# Minibinder design against a bacterial hydrogenase maturation protease

Target sequence: MRVLVVGVGNVLRGDDAFGIEVLRRLQTRTDLSGVEFFESGIAGISLVQQLMDGYDALVIVDALDRCAEPGRVFVLEPDQESLSTLGAPHESTDLHQADPEAVLRMAHALKVLPKRVWIVGCQAIGCDDLGARLSDPVARAVPVASRRVQEIIASLTSEEVCNAAP

Starting binder: HSFSSSRLRRYRAIMARMYRLFKNGEMEFEEVLYILEFLLEAFIVENADDDDADDVELFKEEMEEFLRLVRRIEQ

Structure prediction before any mutation:
């Protein structure tokens, strides 16, 4: 089982650093067999190339805007059949950041998307502030999101053991 | 001078994958166009420094050559 955990964002732009901070927290505390950590760049191309190495699961950690209370953590499992529907590629991925869904669609078309995919997101307040630190609600979400990522990894390990037993 | 070469390597790896998939009938021409447009936009963003205008033009030429190869297979 090869698992890729990806932190998305920019450490210099307020709440956009959320994914990177969760990733760094995970890397300091846990020796997780079969788990690789990756910081994704602004356009998502490096992530797509990384996926060409072949992974069984992908966990994307990212700041989102779902019109929810700031700091709320979401765990989403995208419907991979909906990813085969092409859209206007440049409309949702403006200059400085890849929309996670656009990157997933590209990976799907390239046949490098893992069979298991999660997005662990956090409702952000603002990402354009050149202020260097997370807002208080989003900062408090970092350990929460870290635990959700660890729970996902643990569930994959449990599935691997159970699939050996029928 | 060589700072952009590692970035260009990533783009070329993706294009090589696209070519294999298209040649094998596993990717549609519409999907090739979708991904190429994404790659061009991403390349422009990553090379927005003012001293890299020649690199963007070279990448566009690589994309056009790639499209010529894909069109020959489509026939």
């Amino acid at each position: 089982m090869r698992v890729l955990v990806v932190g998305v964002g920019n450490v210099l732009r307020g709440d956009d650093a959320f994914g990177i901070e969760v990733l760094r927290r995970l890397q300091t505390r846990t020796d997780l067999s079969g788990v690789e950590f990756f910081e994704s760049g602004i356009a998502g191309i490096s992530l797509v190339q990384q996926l060409m190495d072949g992974y069984d699961a992908l966990v994307i950690v990212d700041a989102l805007d779902r019109c929810a209370e700031p700091g709320r953590v979401f765990v989403l499992e995208p419907d991979q059949e909906s990813l085969s529907t092409l859209g206007a590629p440049h409309e949702s991925t403006d200059l400085h950041q890849a929309d996670p869904e656009a990157v997933l669609r590209m990976a799907h078309a390239l046949k490098v998307l893992p069979k298991r995919v999660w997005i662990v997101g956090c409702q952000a307040i603002g990402c354009d502030d050149l202020g260097a630190r997370l807002s208080d609600p989003v900062a408090r979400a970092v350990p929460v999101a870290s635990r959700r990522v660890q729970e996902i990894i643990a569930s994959l390990t449990s599935e691997e053991v159970c699939n050996a037993a029928p | 001078h060589s700072f952009s070469s590692s970035r260009l390597r990533r783009y070329r790896a993706i294009m090589a994958r696209m070519y294999r998939l298209f040649k094998n009938g596993e990717m549609e021409f519409e999907e090739v166009l979708y991904i190429l447009e994404f790659l061009l936009e991403a390349f422009i963003v990553e090379n927005a420094d003012d001293d890299d205008a020649d690199d963007v033009e070279l990448f566009k030429e690589e994309m056009e050559e790639f499209l010529r190869l894909v069109r020959r297979i489509e026939q």

All structures and binding effects here are computed predictions, not measurements.

## The two helices, near target Q49 and L86

Round 1 introduces R10L/E31H, and the modelled interaction gets weaker. In binder helix 1, L10 keeps the arginine's contacts with target S46 and Q49 and adds target I45. In helix 2, H31 stays against target L86 and also reaches target A109. These added contacts do not explain the decline, and the starting design remains the current lead.

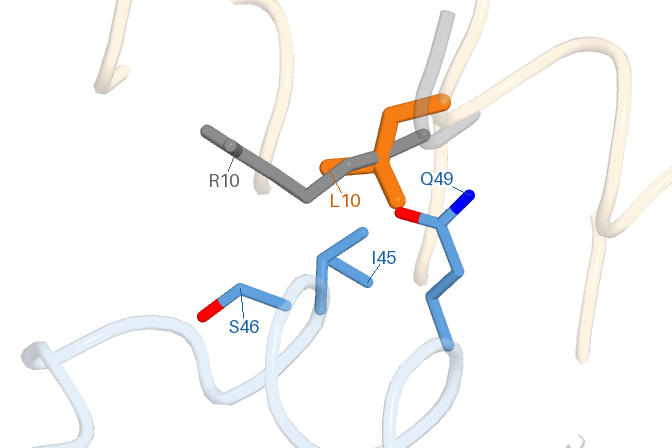
R10L beside target I45, S46 and Q49, with the old side chain gray, the new one orange and target residues blue. Dashes in these pictures mark polar contacts in a single prediction; some don't hold up in repeat predictions, and the text doesn't count them.

Round 2 tries Y34I/F38M in helix 2, which is predicted to be roughly neutral. Binder I34 meets target L86 and P89 as the tyrosine does, while M38 keeps target A102 and M106 but loses target I45. Binder I35 gains target L86, binder L39 gains target M106, and binder V45 leaves target L95. Gains and losses may cancel, and the pair is not adopted.

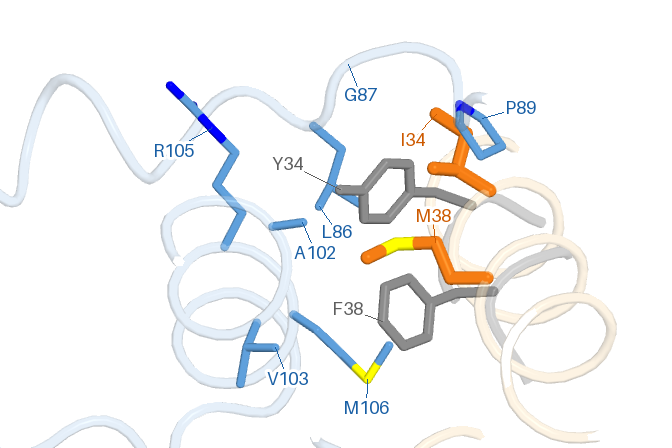
Y34I/F38M among target L86, P89, A102 and M106.

Round 3, L8M/Y34I/E37R/F38M, is expected to enhance affinity and becomes the current lead. Binder I34 and I35 rest on target L86, and M38 on target A102 and M106. Only L8M/E37R separates this design from round 2, yet position 8 has no stable target contact before or after, and R37 gives up the glutamate's contact with target P89 and hydrogen bond to target H90. The contacts leave the gain unexplained.

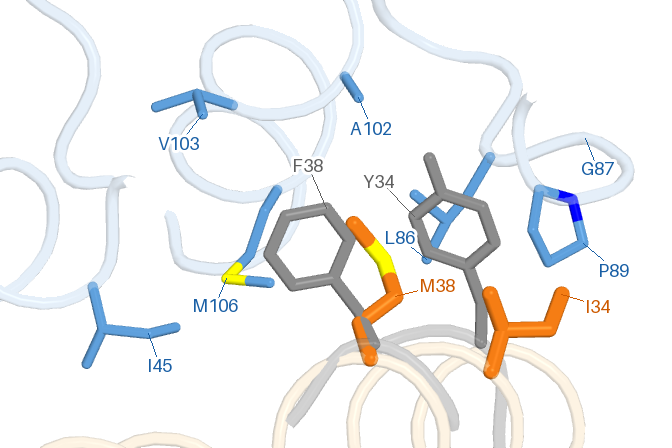
Y34I/F38M with target I45, L86, P89, A102 and M106.

## The patch around target M106, L110 and K111

In round 4, Y11F/L21D/E26Q/E31L makes the modelled interaction much weaker and is discarded. Binder F11 still touches target I45, L31 trades target L86 for A109, and loop residue Q26 forms a backbone hydrogen bond with target K111. However, binder L21 lies against target L110 and K111, whereas D21 only grazes L110, and binder M27 loses target A109 and L110. A carboxylate probably suits this nonpolar surface poorly, though its effect is not isolated.

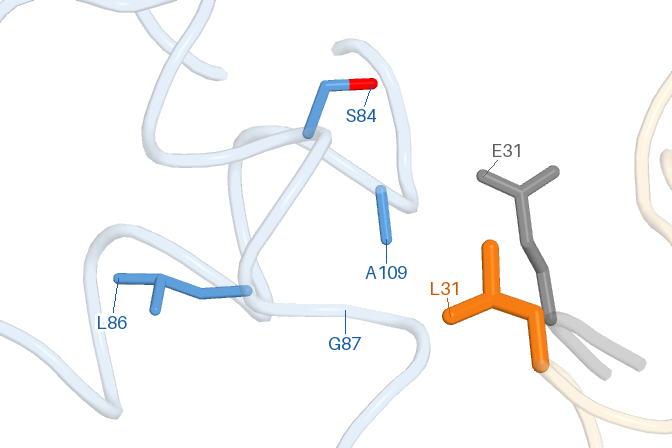
E31L near target S84, L86, G87 and A109.

Round 5 brings I14R/M38L/L39I/V45F, predicted to be strongly deleterious. The variant has no reliable placement on the target and is dropped. In the current lead, binder I14 sits among target I45, V48, M52 and L110, while binder M38 and L39 share target M106 and V45 skims target I42 and L95. Burying a charge at position 14 is one plausible cause, but the helix 2 mutations may also contribute.

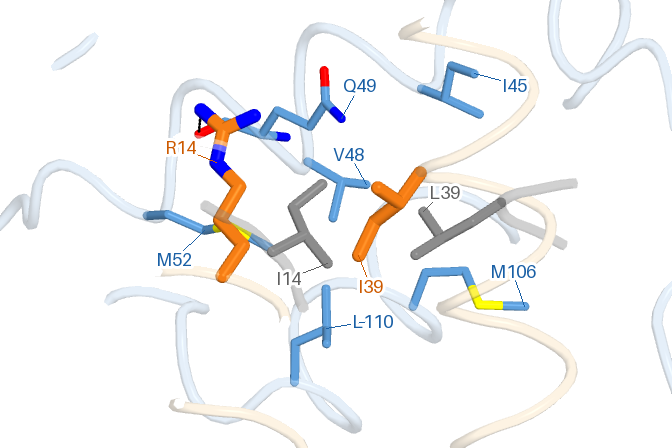
I14R/L39I with target I45, V48, M52, M106 and L110.

R17S/I34P/I35T/A42V, in round 6, is expected to reduce affinity sharply. No dependable bound structure emerges, so the current lead stands. Serine is probably too short to replace binder R17, which lies along target M52, L110 and V112 and hydrogen bonds to the backbone of target L110 and K111. Proline may also distort helix 2, and threonine adds polarity where binder I35 meets target L86, M106 and L110.

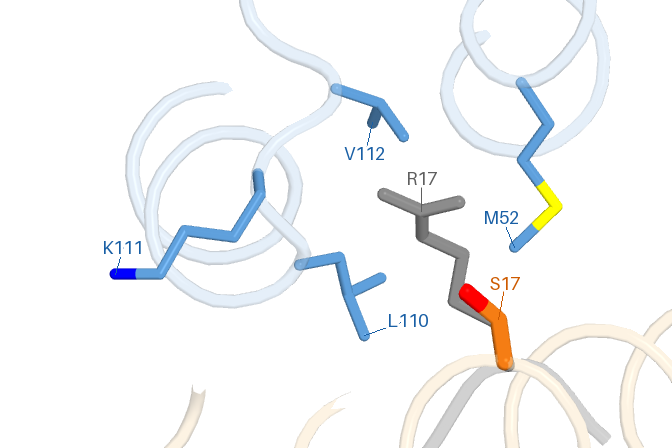
R17S beside target M52, L110, K111 and V112.

With R9Q/R17F/L21M/E31D in round 7, the modelled interaction gets far weaker. Binder F17 and M21 preserve the packing at their positions, but phenylalanine cannot donate the hydrogen bonds to target L110 and K111. Binder D31 loses target L86, and I35 shifts from target L86 and M106 to A109, while position 9 stays off the interface. Lost hydrogen bonds and looser helix 2 packing could both matter, and the set is not kept.

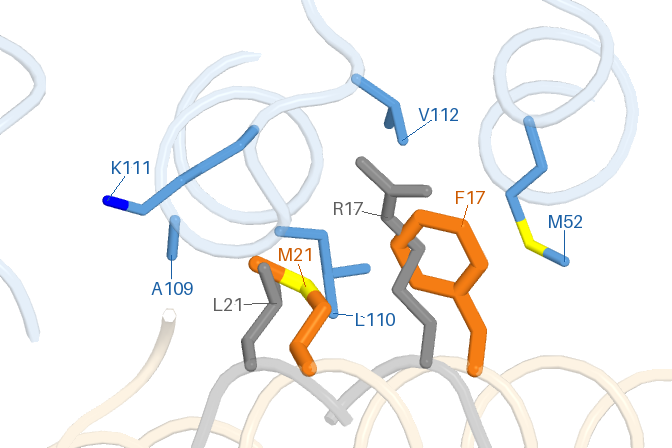
R17F/L21M with target M52, A109, L110, K111 and V112.

Round 8 tests M27Q/I35V, which is predicted to be deleterious and is set aside. In the binder loop, Q27 exchanges methionine's packing against target A109 and L110 for a hydrogen bond to the A109 backbone. Binder I35 spans target L86, M106 and L110, but the shorter valine only brushes target A109 and L110. The new hydrogen bond apparently cannot make up for the lost nonpolar contact.

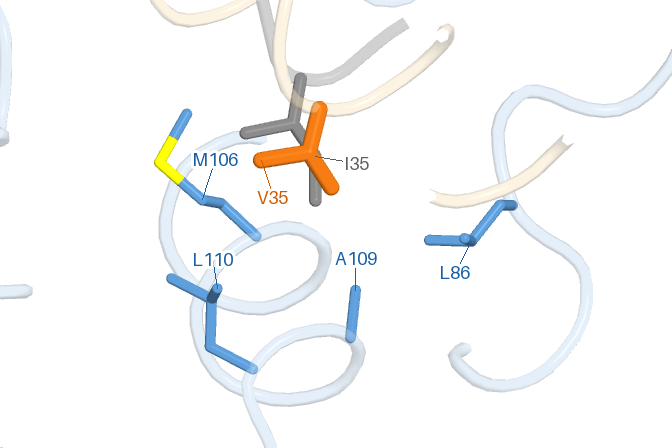
I35V among target L86, M106, A109 and L110.

## From target I45 across to M52 and L110

Round 9, R9Y/L21A/L39M/E46Y, is expected to reduce affinity greatly and leaves the current lead in place. How this variant would sit on the target is uncertain, so its contacts offer no explanation. Alanine removes most of the side chain that binder L21 lays against target L110 and K111, and L39M may alter the fit against target I45 and M106.

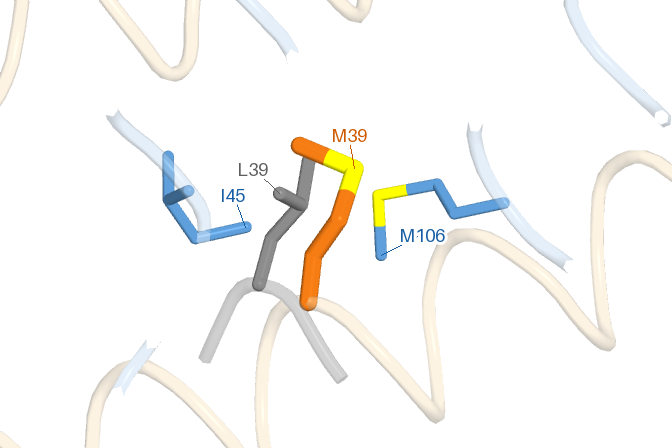
L39M next to target I45 and M106.

In round 10, A13V/I14M/E31R/M38F gives a much weaker modelled interaction and is dropped. Binder M14 keeps target I45, V48 and M52 but loses L110, and V13 hardly reaches target M52. Binder R31 moves from target L86 to A109, and F38 trades target A102 for I45. Binder I35 also loses target M106 and L110, suggesting that both helices fit less well around L110.

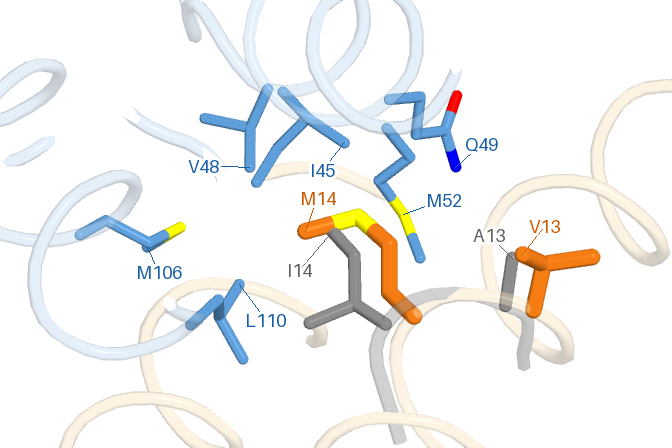
A13V/I14M with target I45, V48, Q49, M52 and L110.

Round 11 makes Y11W/A13V/R17W/E31W, a combination predicted to be highly deleterious. Binder W11 loses target I45, and W17 keeps the hydrogen bond to the backbone of target L110 but not K111. Although W31 adds target A109, binder I14 separates from target I45 and L110, and binder I35 from target L86. The bulky rings may hold the smaller side chains away from the surface, and none of these mutations is retained.

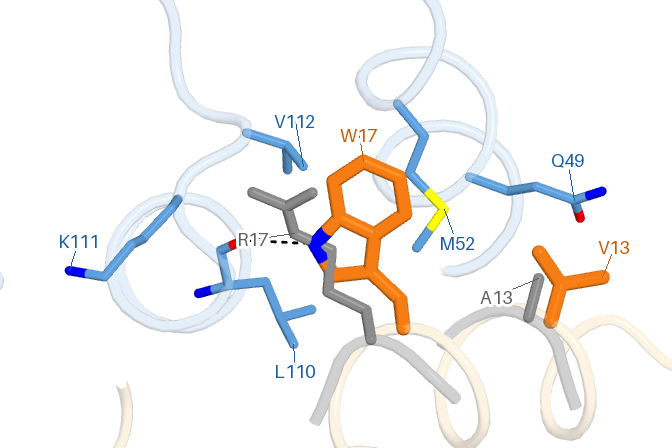
A13V/R17W beside target Q49, M52, L110, K111 and V112.

For round 12, R17E/M18Y/E26F/I34L, the expected result is a large loss of affinity, so the current lead is unchanged. The variant cannot be positioned with confidence. Glutamate cannot donate the hydrogen bonds that binder R17 makes to the target backbone, and tyrosine may crowd the spot where binder M18 touches target L110. Either could contribute.

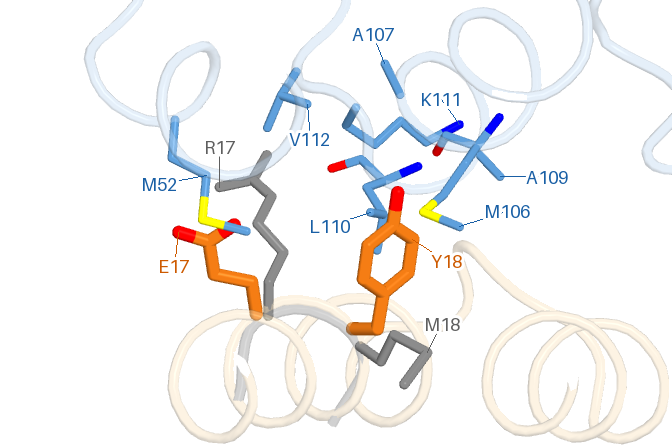
R17E/M18Y, with the variant overlaid on the earlier design's pose, near target M52, M106, L110, K111 and V112.

## Around target I45, L95 and H96

Round 13 applies S2P/I14V/I35L/A42F, and predicted affinity stays about level. Binder A42 touches only target I45, whereas F42 also reaches target G44, L95, A102, V103 and M106. Binder E46 gains a hydrogen bond to the target I45 backbone, and P2 remains off the interface. Against this, binder V14 loses target I45 and V48, L35 swaps target L110 for A109, and M27 loses target A109 and L110. The changes may offset one another, and they are not carried forward.

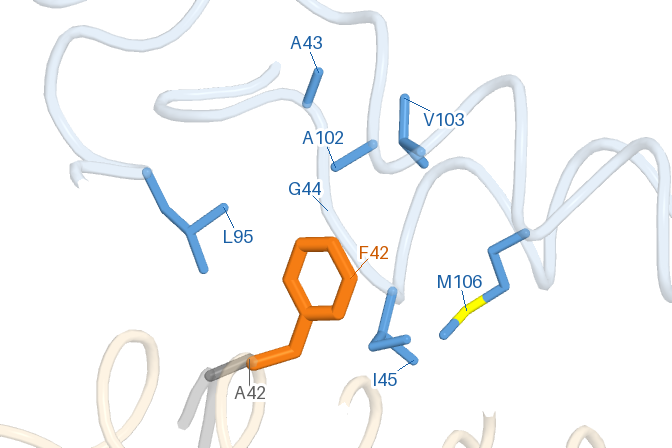
A42F among target G44, I45, L95, A102, V103 and M106.

Round 14 introduces R10A/V45I, and the modelled interaction gets stronger, making this the current lead. Binder A10 contacts target I45 and Q49 in place of S46 and Q49, and nearby A13 settles against target Q49 and M52. At binder position 45, valine's glancing contact with target I42 and L95 gives way to isoleucine packing against target H96, although binder L39 loses target I45. A closer approach of helix 1, the longer side chain on helix 2, or both could explain the gain.

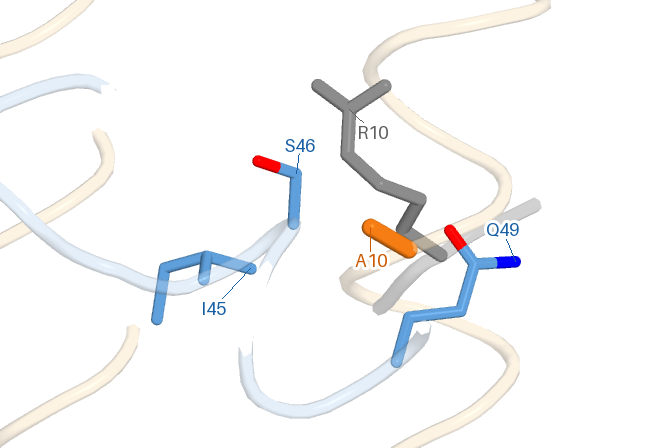
R10A beside target I45, S46 and Q49.

Round 15, R9P/L21Y/L39M/E46D, is predicted to be strongly deleterious and is rejected. Binder Y21 adds a hydrogen bond to the target L110 backbone, and binder D49 forms a salt bridge with target R13, but binder R17 loses its hydrogen bonds to target L110 and K111. Binder M39 keeps target M106, while the shorter D46 only skims target A43 and I45. Tyrosine may displace R17, and proline may strain helix 1.

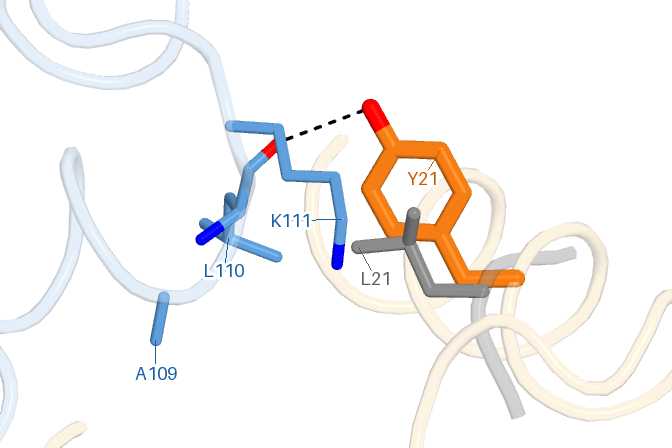
L21Y with target A109, L110 and K111.

## The interface as a whole

The best design overall comes from round 14. It carries L8M/R10A/Y34I/E37R/F38M/V45I, has a confidently modelled interface and is expected to bind more tightly than the start.

Final binder: HSFSSSRMRAYRAIMARMYRLFKNGEMEFEEVLIILRMLLEAFIIENADDDDADDVELFKEEMEEFLRLVRRIEQ

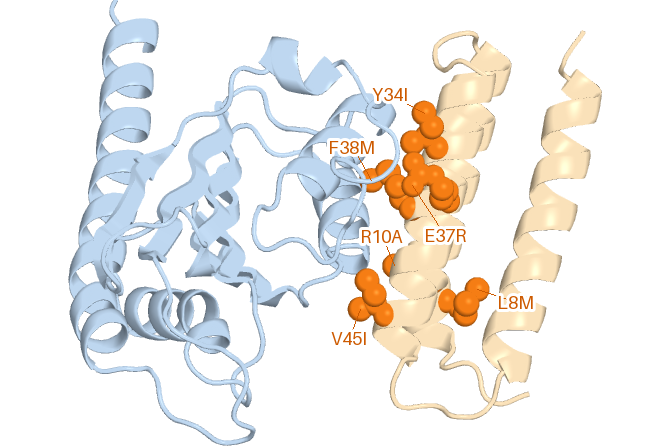
The final complex, with the target pale blue, the binder pale orange and side chains that differ from the start as orange spheres.

The predictions favor nonpolar side chains from both binder helices covering target I45, M52, L86, M106 and L110. Because every round combines mutations, preferences at single positions are inferences. On helix 1, I14 fills the space among target I45, V48, M52 and L110, and L21 covers target L110 and K111. Binder R17 supplies both a long packing surface and hydrogen bond donors for the target backbone, and every set that replaces it fares much worse. Small residues appear to suit binder positions 10 and 13, opposite target Q49.

In the loop and helix 2, the predictions favor binder M27 against target A109 and L110, I35 across target L86, M106 and L110, and M38 and L39 on target M106. Binder E31 and I34 adjoin target L86, and isoleucine at binder position 45 reaches target H96. The disfavored sets put charge at binder positions 14 or 21, shorter or polar side chains at 35, proline in a helix, or several tryptophans on the binding face. New contacts tend to bring no predicted benefit when the packing and hydrogen bonds around target L110 are lost in exchange.